The target was a bacterial DNA polymerase beta domain-containing protein.

Target sequence: MATVGIQEQIKEICKKIVNKFHPEKIILFGSYAYGEPNQYSDVDLFVVMPFKGSSLSQVAKIITRTKPDFALDLIVCTPEQLKEKLAIHDRFIQTIVQKGKIAYEAKHD

Starting nanobody, numbered sequentially rather than by an antibody scheme: DVQLVESGGGLVQPGGSLRLSCAASESIYFLGRMAWYRQGPGEQRELVAVIRLDGSTNYADSVKGRFTISRDNAKNMVYLLMSNLRPEDTAVYYCNRNPDAPWGQGTQVTVSS

Modelled complex:
Amino acid sequence: MATVGIQEQIKEICKKIVNKFHPEKIILFGSYAYGEPNQYSDVDLFVVMPFKGSSLSQVAKIITRTKPDFALDLIVCTPEQLKEKLAIHDRFIQTIVQKGKIAYEAKHD
Amino acid sequence: DVQLVESGGGLVQPGGSLRLSCAASESIYFLGRMAWYRQGPGEQRELVAVIRLDGSTNYADSVKGRFTISRDNAKNMVYLLMSNLRPEDTAVYYCNRNPDAPWGQGTQVTVSS
């Protein structure tokens, strides 16, 4: 039985998130986007989608419903939160947006 | 920007123990995984331990069985319990979620007889 590569696992988890949660955008960041990953590196995904409640609760919902079998680090923001962070020049969020790789982007109407 | 404050370092004898603490000023750095890194004299910063939201952990081989990472999400705290310390564990220890996030000042751990 062949082992699925990490790039295929990233594609697969993104498809699951899109199908179950219909995000506006998913950005791959960190070592798998612009660094040098090793066998201990997490896959880092930034998900932009509307949600109610805390970001912590929303991350937990996504993990529970997609059940990744690899090391995945998720950050989730609403479109409003993203706009606010960019407006105040949050360095971490700016780096994700500027250097990350868009894994999914919804078409706007 | 979120600030990270590491504490709990010090001078300890080989075989000793220390507990490091990391306090974050905002919860955004505790939305996902948190990690401890260390940088020895003349060395690059290296990953030591990772803890994720679901409590799962990973450790560098050099510290497995001796170090334990834990977190308290309600207090925005991450901890590193270090046991059976060795001279090669001497370093400045930092907490962070990713190398891209701003770094704190770190806390010095010195293991010397």

The structures and outcomes here are all computed predictions, with no experiments behind them.

The binder with asparagine 58 to lysine in CDR2 and asparagine 98 to histidine in CDR3 was predicted to outbind the starting design by a wide margin. Asn58 had no steady partner, whereas Lys58 hydrogen-bonded to the backbone of target Gln39 and lay against target Tyr40. His98 kept asparagine's hydrogen bond to target Asp44 and added packing against target Phe29 and Phe92, as a ring that is both polar and aromatic can. Binder Leu47 also picked up target Tyr40, and binder Asp100 reached target Phe92. Neither substitution could be credited alone, and both were carried forward as the running best.

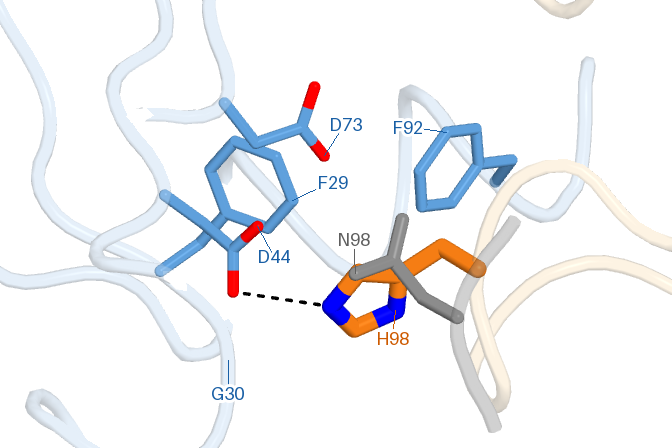
Asparagine 98 to histidine, with the old side chain in gray, the new one in orange, and target residues including Phe29, Asp44 and Phe92 in blue. Dashes in these pictures mark polar contacts in a single prediction; a bond that most other predictions lack is treated as absent in the text.

Introducing tyrosine 29 to asparagine in CDR1 and aspartate 100 to valine in CDR3 gave a steep decline in predicted binding. Tyr29 had hydrogen-bonded to target Asp90 and rested on target Phe92, while Asn29 sat against target Leu56 instead. Val100 preserved the packing with target Tyr34, Phe92 and Thr95, but its nonpolar side chain could not keep the hydrogen bond to Tyr34. These losses apparently outweighed a new salt bridge between binder Arg33 and target Asp73.

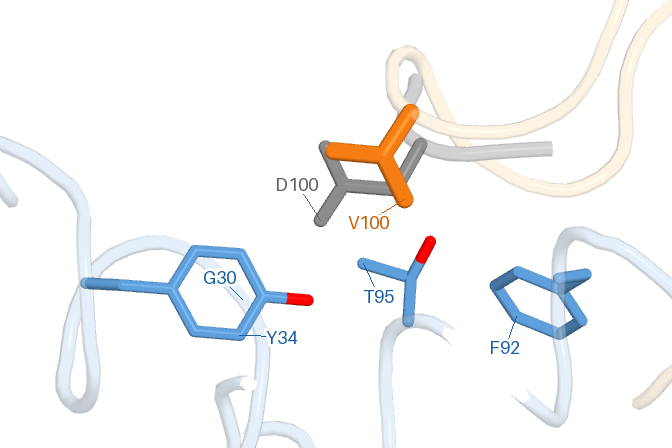
Aspartate 100 to valine, beside target Tyr34, Phe92 and Thr95.

When tyrosine 29 to histidine and aspartate 100 to asparagine were introduced, the computed verdict for binding was severe impairment. The binder could not be placed reliably on the target, so the fate of the hydrogen bonds to target Asp90 and Tyr34 was unknown. Both substitutions looked mild on paper, but together they shortened an aromatic side chain and removed a negative charge.

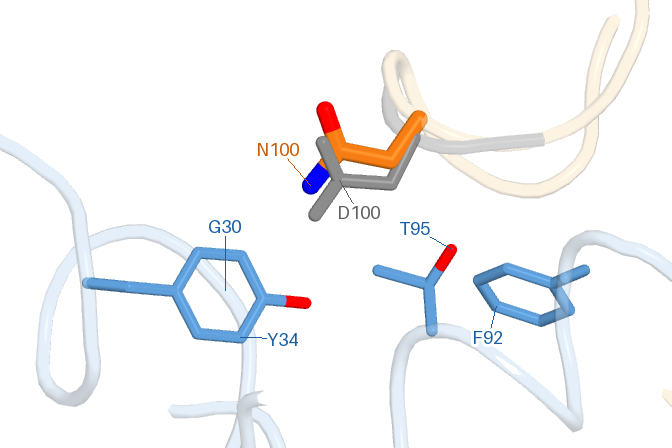
Aspartate 100 to asparagine, with target Tyr34, Phe92 and Thr95.

Given tyrosine 29 to methionine alone, the variant was expected to fall short of the running best in binding the target. Met29 found no lasting contact to replace those with target Asp90 and Phe92. Methionine is hydrophobic but has neither a ring nor a hydroxyl, which suggested that this position benefited from tyrosine's combination of the two.

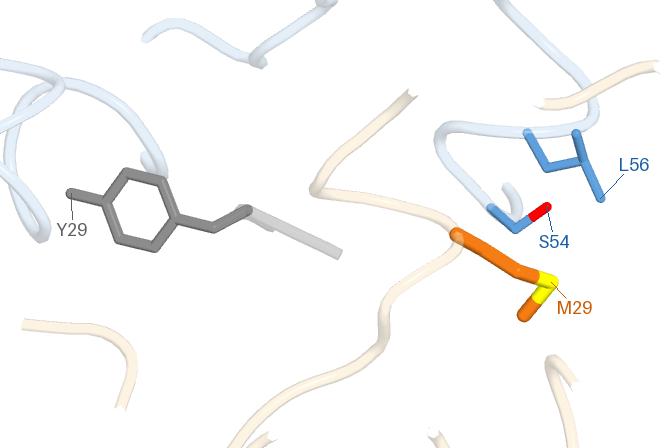
Tyrosine 29 to methionine near target Ser54 and Leu56, with the old binder laid onto the new pose.

In this binder, histidine 98 to valine reduced predicted binding. Histidine had packed with target Phe29 and Phe92 while hydrogen-bonding to target Asp44. Valine, short and nonpolar, only grazed target Phe29, Gly30 and Asp44. Nearby, binder Asp100 lost its hydrogen bond to target Tyr34 and its contact with target Phe92, though binder Pro102 gained contact with that ring. The site seemed to need both reach and a polar group.

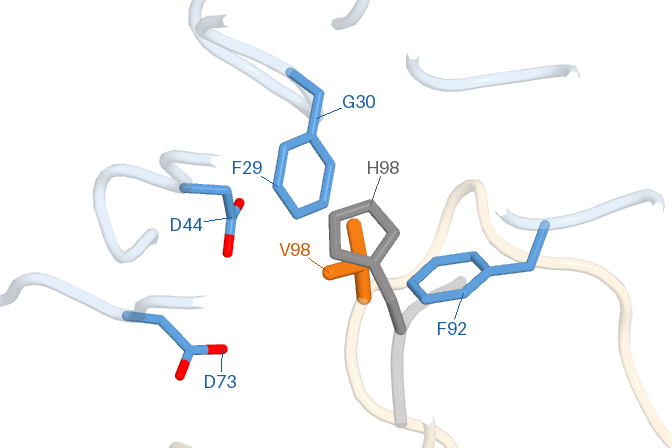
Histidine 98 to valine, among target Phe29, Gly30, Asp44 and Phe92.

In the arginine 97 to lysine variant, the modelled bond with the target was weaker than in the running best. This CDR3 residue kept its salt bridge to target Asp73 and its packing with target Ile75 and Phe92, and binder Leu31 even gained contacts with target Val59 and Ile75. The contacts therefore did not explain the drop. Arginine's broad, flat charged group may simply have fitted better.

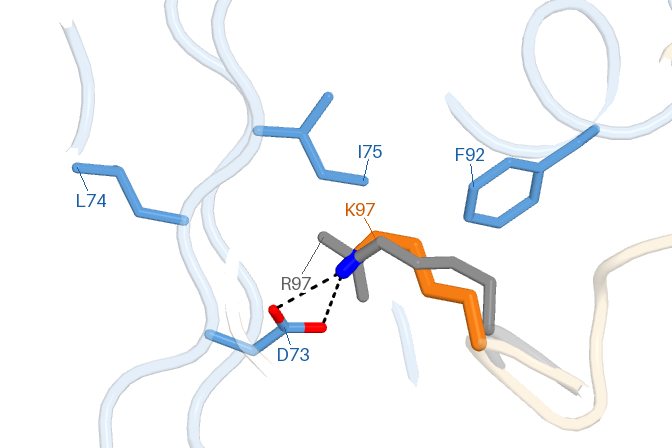
Arginine 97 to lysine, next to target Asp73, Leu74, Ile75 and Phe92.

The binder with alanine 101 to isoleucine, also in CDR3, was predicted to underperform the running best. Both side chains lay against target Phe92, so the extra bulk found no new partner, and neighbouring binder Asp100 stopped packing with target Tyr34. The branched side chain may have nudged the loop out of a comfortable fit.

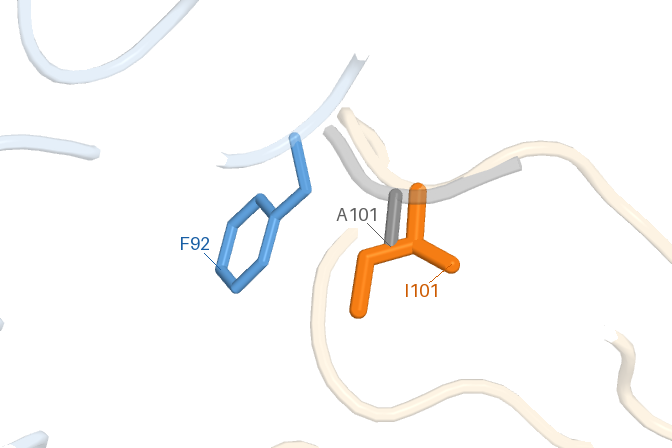
Alanine 101 to isoleucine, with target Phe92.

Making two CDR1 substitutions, tyrosine 29 to serine and glycine 32 to glutamine, brought a decline in computed binding. Ser29 gave up target Asp90 and Phe92 and merely brushed target Ser55 and Leu56. Gly32 had hardly touched Leu56, and the longer Gln32 made only glancing contact with target Val59, Ile63, Asp73 and Leu74. Farther away, binder Leu47 and Lys58 left target Tyr40, and Lys58 lost its hydrogen bond to target Gln39, so the disturbance seemed to spread beyond the edited loop.

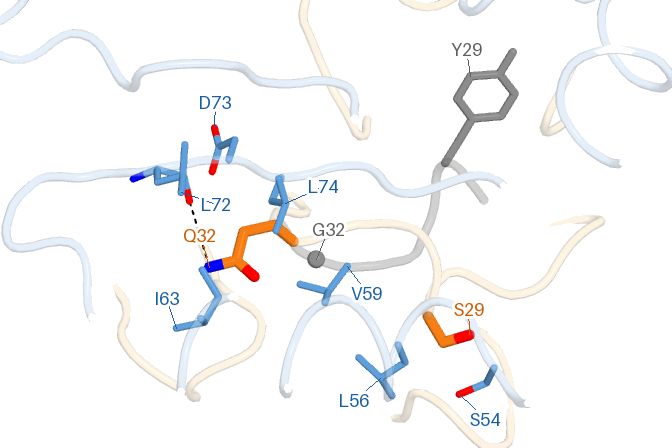
Tyrosine 29 to serine and glycine 32 to glutamine near target Leu56, Val59, Ile63 and Asp73, with the old binder laid onto the new pose.

When isoleucine 28 to tyrosine was introduced in CDR1, the predicted verdict for binding was improvement. Isoleucine had packed only with target Lys85. Tyrosine kept that contact, extended to target Asp90, Phe92 and Ile93, and hydrogen-bonded to Asp90. A ring tipped with a hydroxyl plausibly suited this mix of hydrophobic and charged residues. Binder Arg97 also gained a hydrogen bond to the backbone of target Leu74. Binder Asp1 lost its hydrogen bond to target Arg91, and binder Glu26 its salt bridge to target Lys85, but the variant still became the running best.

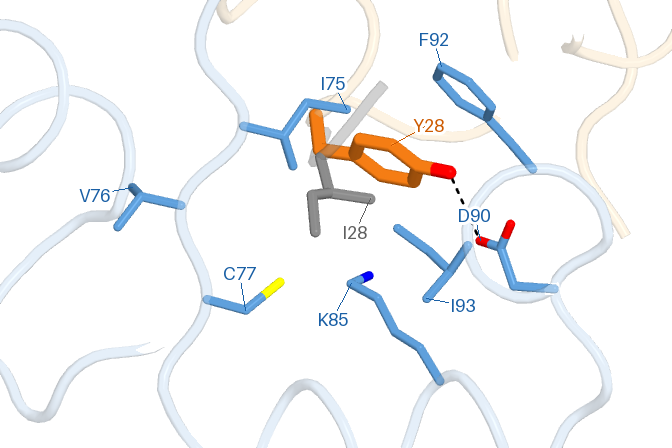
Isoleucine 28 to tyrosine, among target Lys85, Asp90, Phe92 and Ile93.

With tyrosine 28 to methionine and lysine 58 to tryptophan, the variant was expected to bind less well than this new running best. Met28 held none of tyrosine's contacts. Trp58 still leaned on target Tyr40 but lacked lysine's hydrogen bond to the Gln39 backbone. Binder Arg33 and Arg97 also lost backbone hydrogen bonds with target Asp73 and Leu74, respectively. Each substitution removed a polar link, and either could have caused the decline.

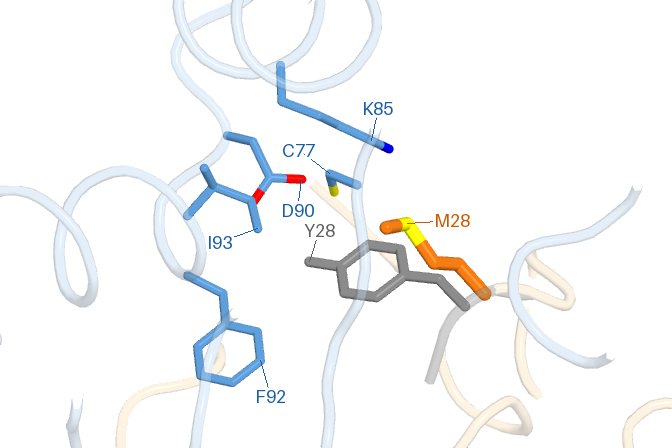
Tyrosine 28 to methionine, with target Lys85, Asp90, Phe92 and Ile93.

Arginine 52 to leucine in CDR2, together with alanine 101 to tyrosine, sharply reduced predicted binding. No trustworthy arrangement of the complex emerged. Leucine could not have kept arginine's salt bridge to target Asp42, and tyrosine put a large ring where alanine had met target Phe92. Lost charge and crowding were both plausible causes, but this variant could not separate them.

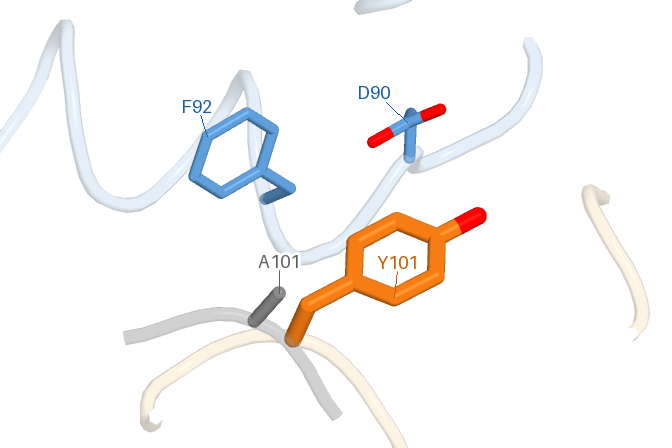
Alanine 101 to tyrosine, near target Asp90 and Phe92.

In the variant with arginine 33 to valine in CDR1 and tyrosine 59 to leucine in CDR2, the computed hold on the target was weaker than in the running best. Arg33 had formed a salt bridge with target Asp42, a hydrogen bond to the backbone of target Tyr40 and a backbone hydrogen bond with target Asp73. Val33 retained only packing against Asp73. Leu59 lost tyrosine's faint touch on Tyr40, and binder Tyr28, Leu47 and Lys58 each shed a contact too. Arginine's richer network made it the likelier loss, though it was not isolated here.

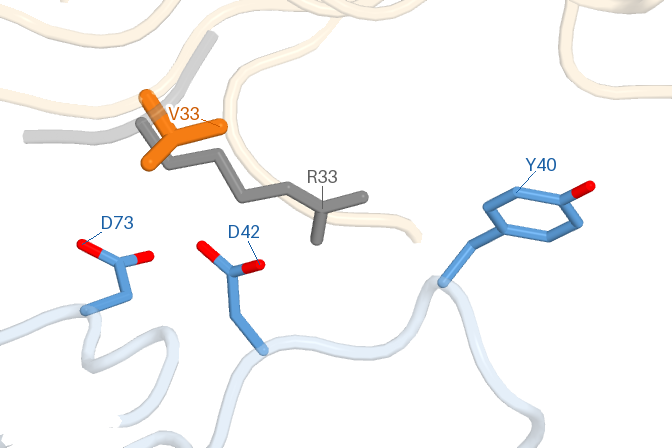
Arginine 33 to valine, beside target Tyr40, Asp42 and Asp73.

The binder with leucine 53 to methionine in CDR2 and arginine 97 to serine was predicted to trail the running best badly. Met53 kept leucine's contact with target Leu56 and added target Ala60. Ser97, however, scarcely reached target Asp73, and arginine's salt bridge there vanished along with its links to target Leu74, Ile75 and Phe92. The binder shifted, with its Tyr29 taking over the hydrogen bond to target Asp90 from Tyr28. This suggested that the long, charged side chain at position 97 had helped set the binder's position.

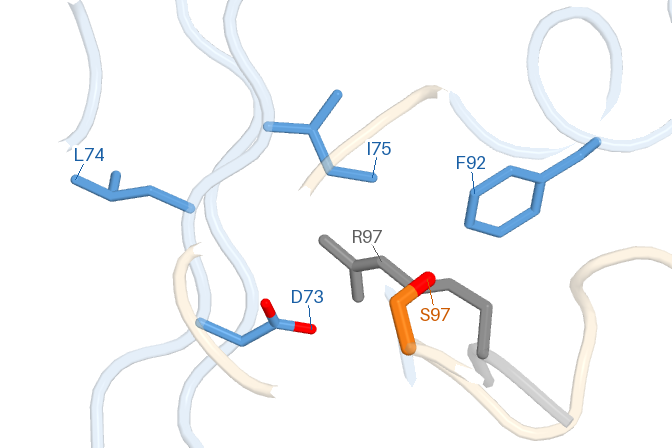
Arginine 97 to serine, with target Asp73, Leu74, Ile75 and Phe92.

Combining tyrosine 28 to isoleucine with alanine 101 to glycine produced a large fall in modelled binding. The restored Ile28 made no stable contact, giving up the patch around target Asp90, and Gly101, lacking alanine's methyl group, only skimmed target Phe92. Binder Arg97 also came off Phe92, and binder Pro102 off target Arg91. The fall was bigger than the earlier gain from Tyr28, hinting that glycine carried a cost of its own.

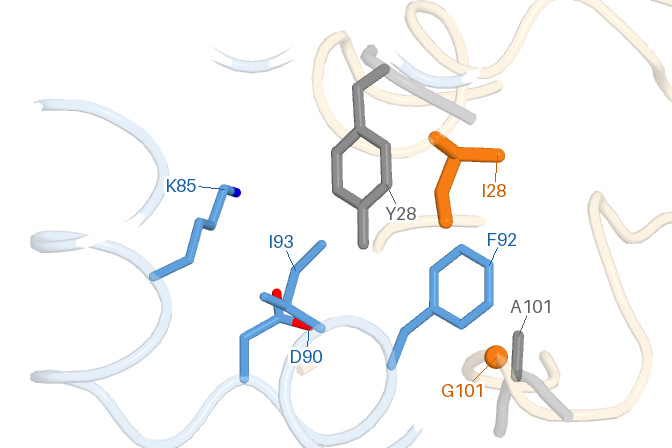
Tyrosine 28 to isoleucine and alanine 101 to glycine, with target Lys85, Asp90, Phe92 and Ile93.

Once aspartate 54 to phenylalanine was introduced in CDR2, the prediction for binding was improvement. Asp54 had no consistent contact with the target, while Phe54 settled against target Ala60, on the helix that binder Leu53 already touched. Replacing an unpaired charge with a hydrophobic ring probably covered more of that nonpolar surface. This variant became the running best.

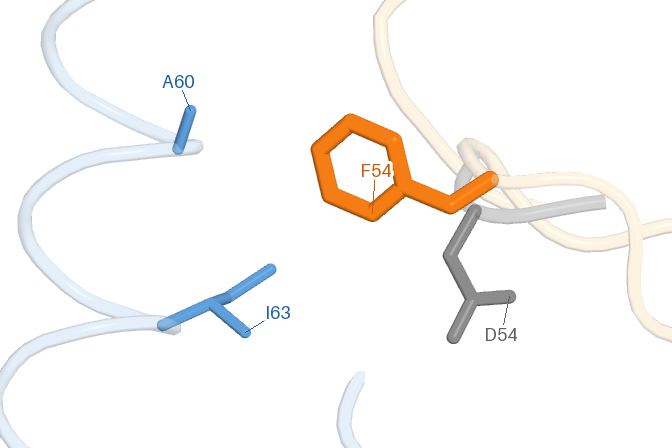
Aspartate 54 to phenylalanine, near target Ala60 and Ile63.

Given arginine 33 to isoleucine, the variant was expected to fall far short of the running best in binding. The complex was too uncertain for any new contacts to be read. With only one substitution, the damage could be assigned to position 33, most likely because isoleucine could replace neither the salt bridge to target Asp42 nor the hydrogen bond to the backbone of target Tyr40.

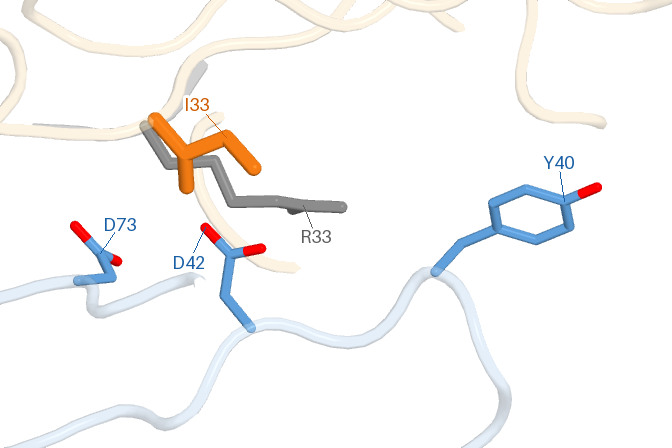
Arginine 33 to isoleucine, with target Tyr40, Asp42 and Asp73.

In the same running best, arginine 33 to histidine plus leucine 53 to methionine greatly reduced predicted binding. Again the binder had no reliable placement, leaving it unclear whether Met53 kept leucine's contact with target Leu56. Histidine is polar but shorter than arginine and usually uncharged, so the result fitted a need for a long, positive side chain near target Asp42, although methionine may have contributed.

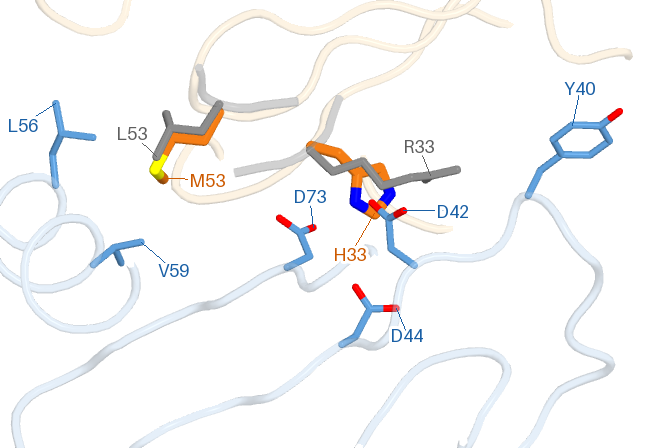
Arginine 33 to histidine and leucine 53 to methionine, with target Tyr40, Asp42, Leu56 and Asp73.

The best design overall carried four substitutions: isoleucine 28 to tyrosine, aspartate 54 to phenylalanine, asparagine 58 to lysine and asparagine 98 to histidine. It was predicted to bind far better than the starting nanobody, with a confidently modelled interface.

Final sequence: DVQLVESGGGLVQPGGSLRLSCAASESYYFLGRMAWYRQGPGEQRELVAVIRLFGSTKYADSVKGRFTISRDNAKNMVYLLMSNLRPEDTAVYYCNRHPDAPWGQGTQVTVSS

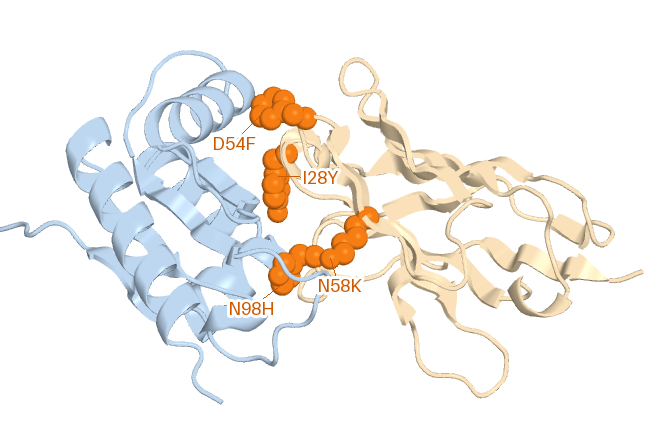
The whole final complex, with the target in pale blue, the binder in pale orange and the side chains that differ from the start as orange spheres.

Against this target, the predictions favored long, positive side chains facing its aspartates: binder Arg33 and Arg52 at target Asp42, and binder Arg97 at target Asp73. Single substitutions supported arginine at 33 and 97, where even lysine fell short at the latter, while Arg52 was only changed as part of a pair.

Around target Phe92, they favored rings that could also hydrogen-bond. Binder Tyr28 reached target Asp90, binder His98 reached target Asp44, and binder Tyr29 added packing. Alanine did best at binder position 101, and Asp100, also changed only in pairs, supplied a hydrogen bond to target Tyr34. Elsewhere, hydrophobic Leu53 and Phe54 on the binder covered target Leu56 and Ala60, and binder Lys58, which arrived together with His98, held the target loop at Gln39 and Tyr40.

The predictions argued against shortening or neutralizing the arginines, trading hydrogen-bonding side chains for purely hydrophobic ones, and making position 101 larger or smaller. Added bulk was favored where it reached new target surface while leaving the central salt bridges and hydrogen bonds in place.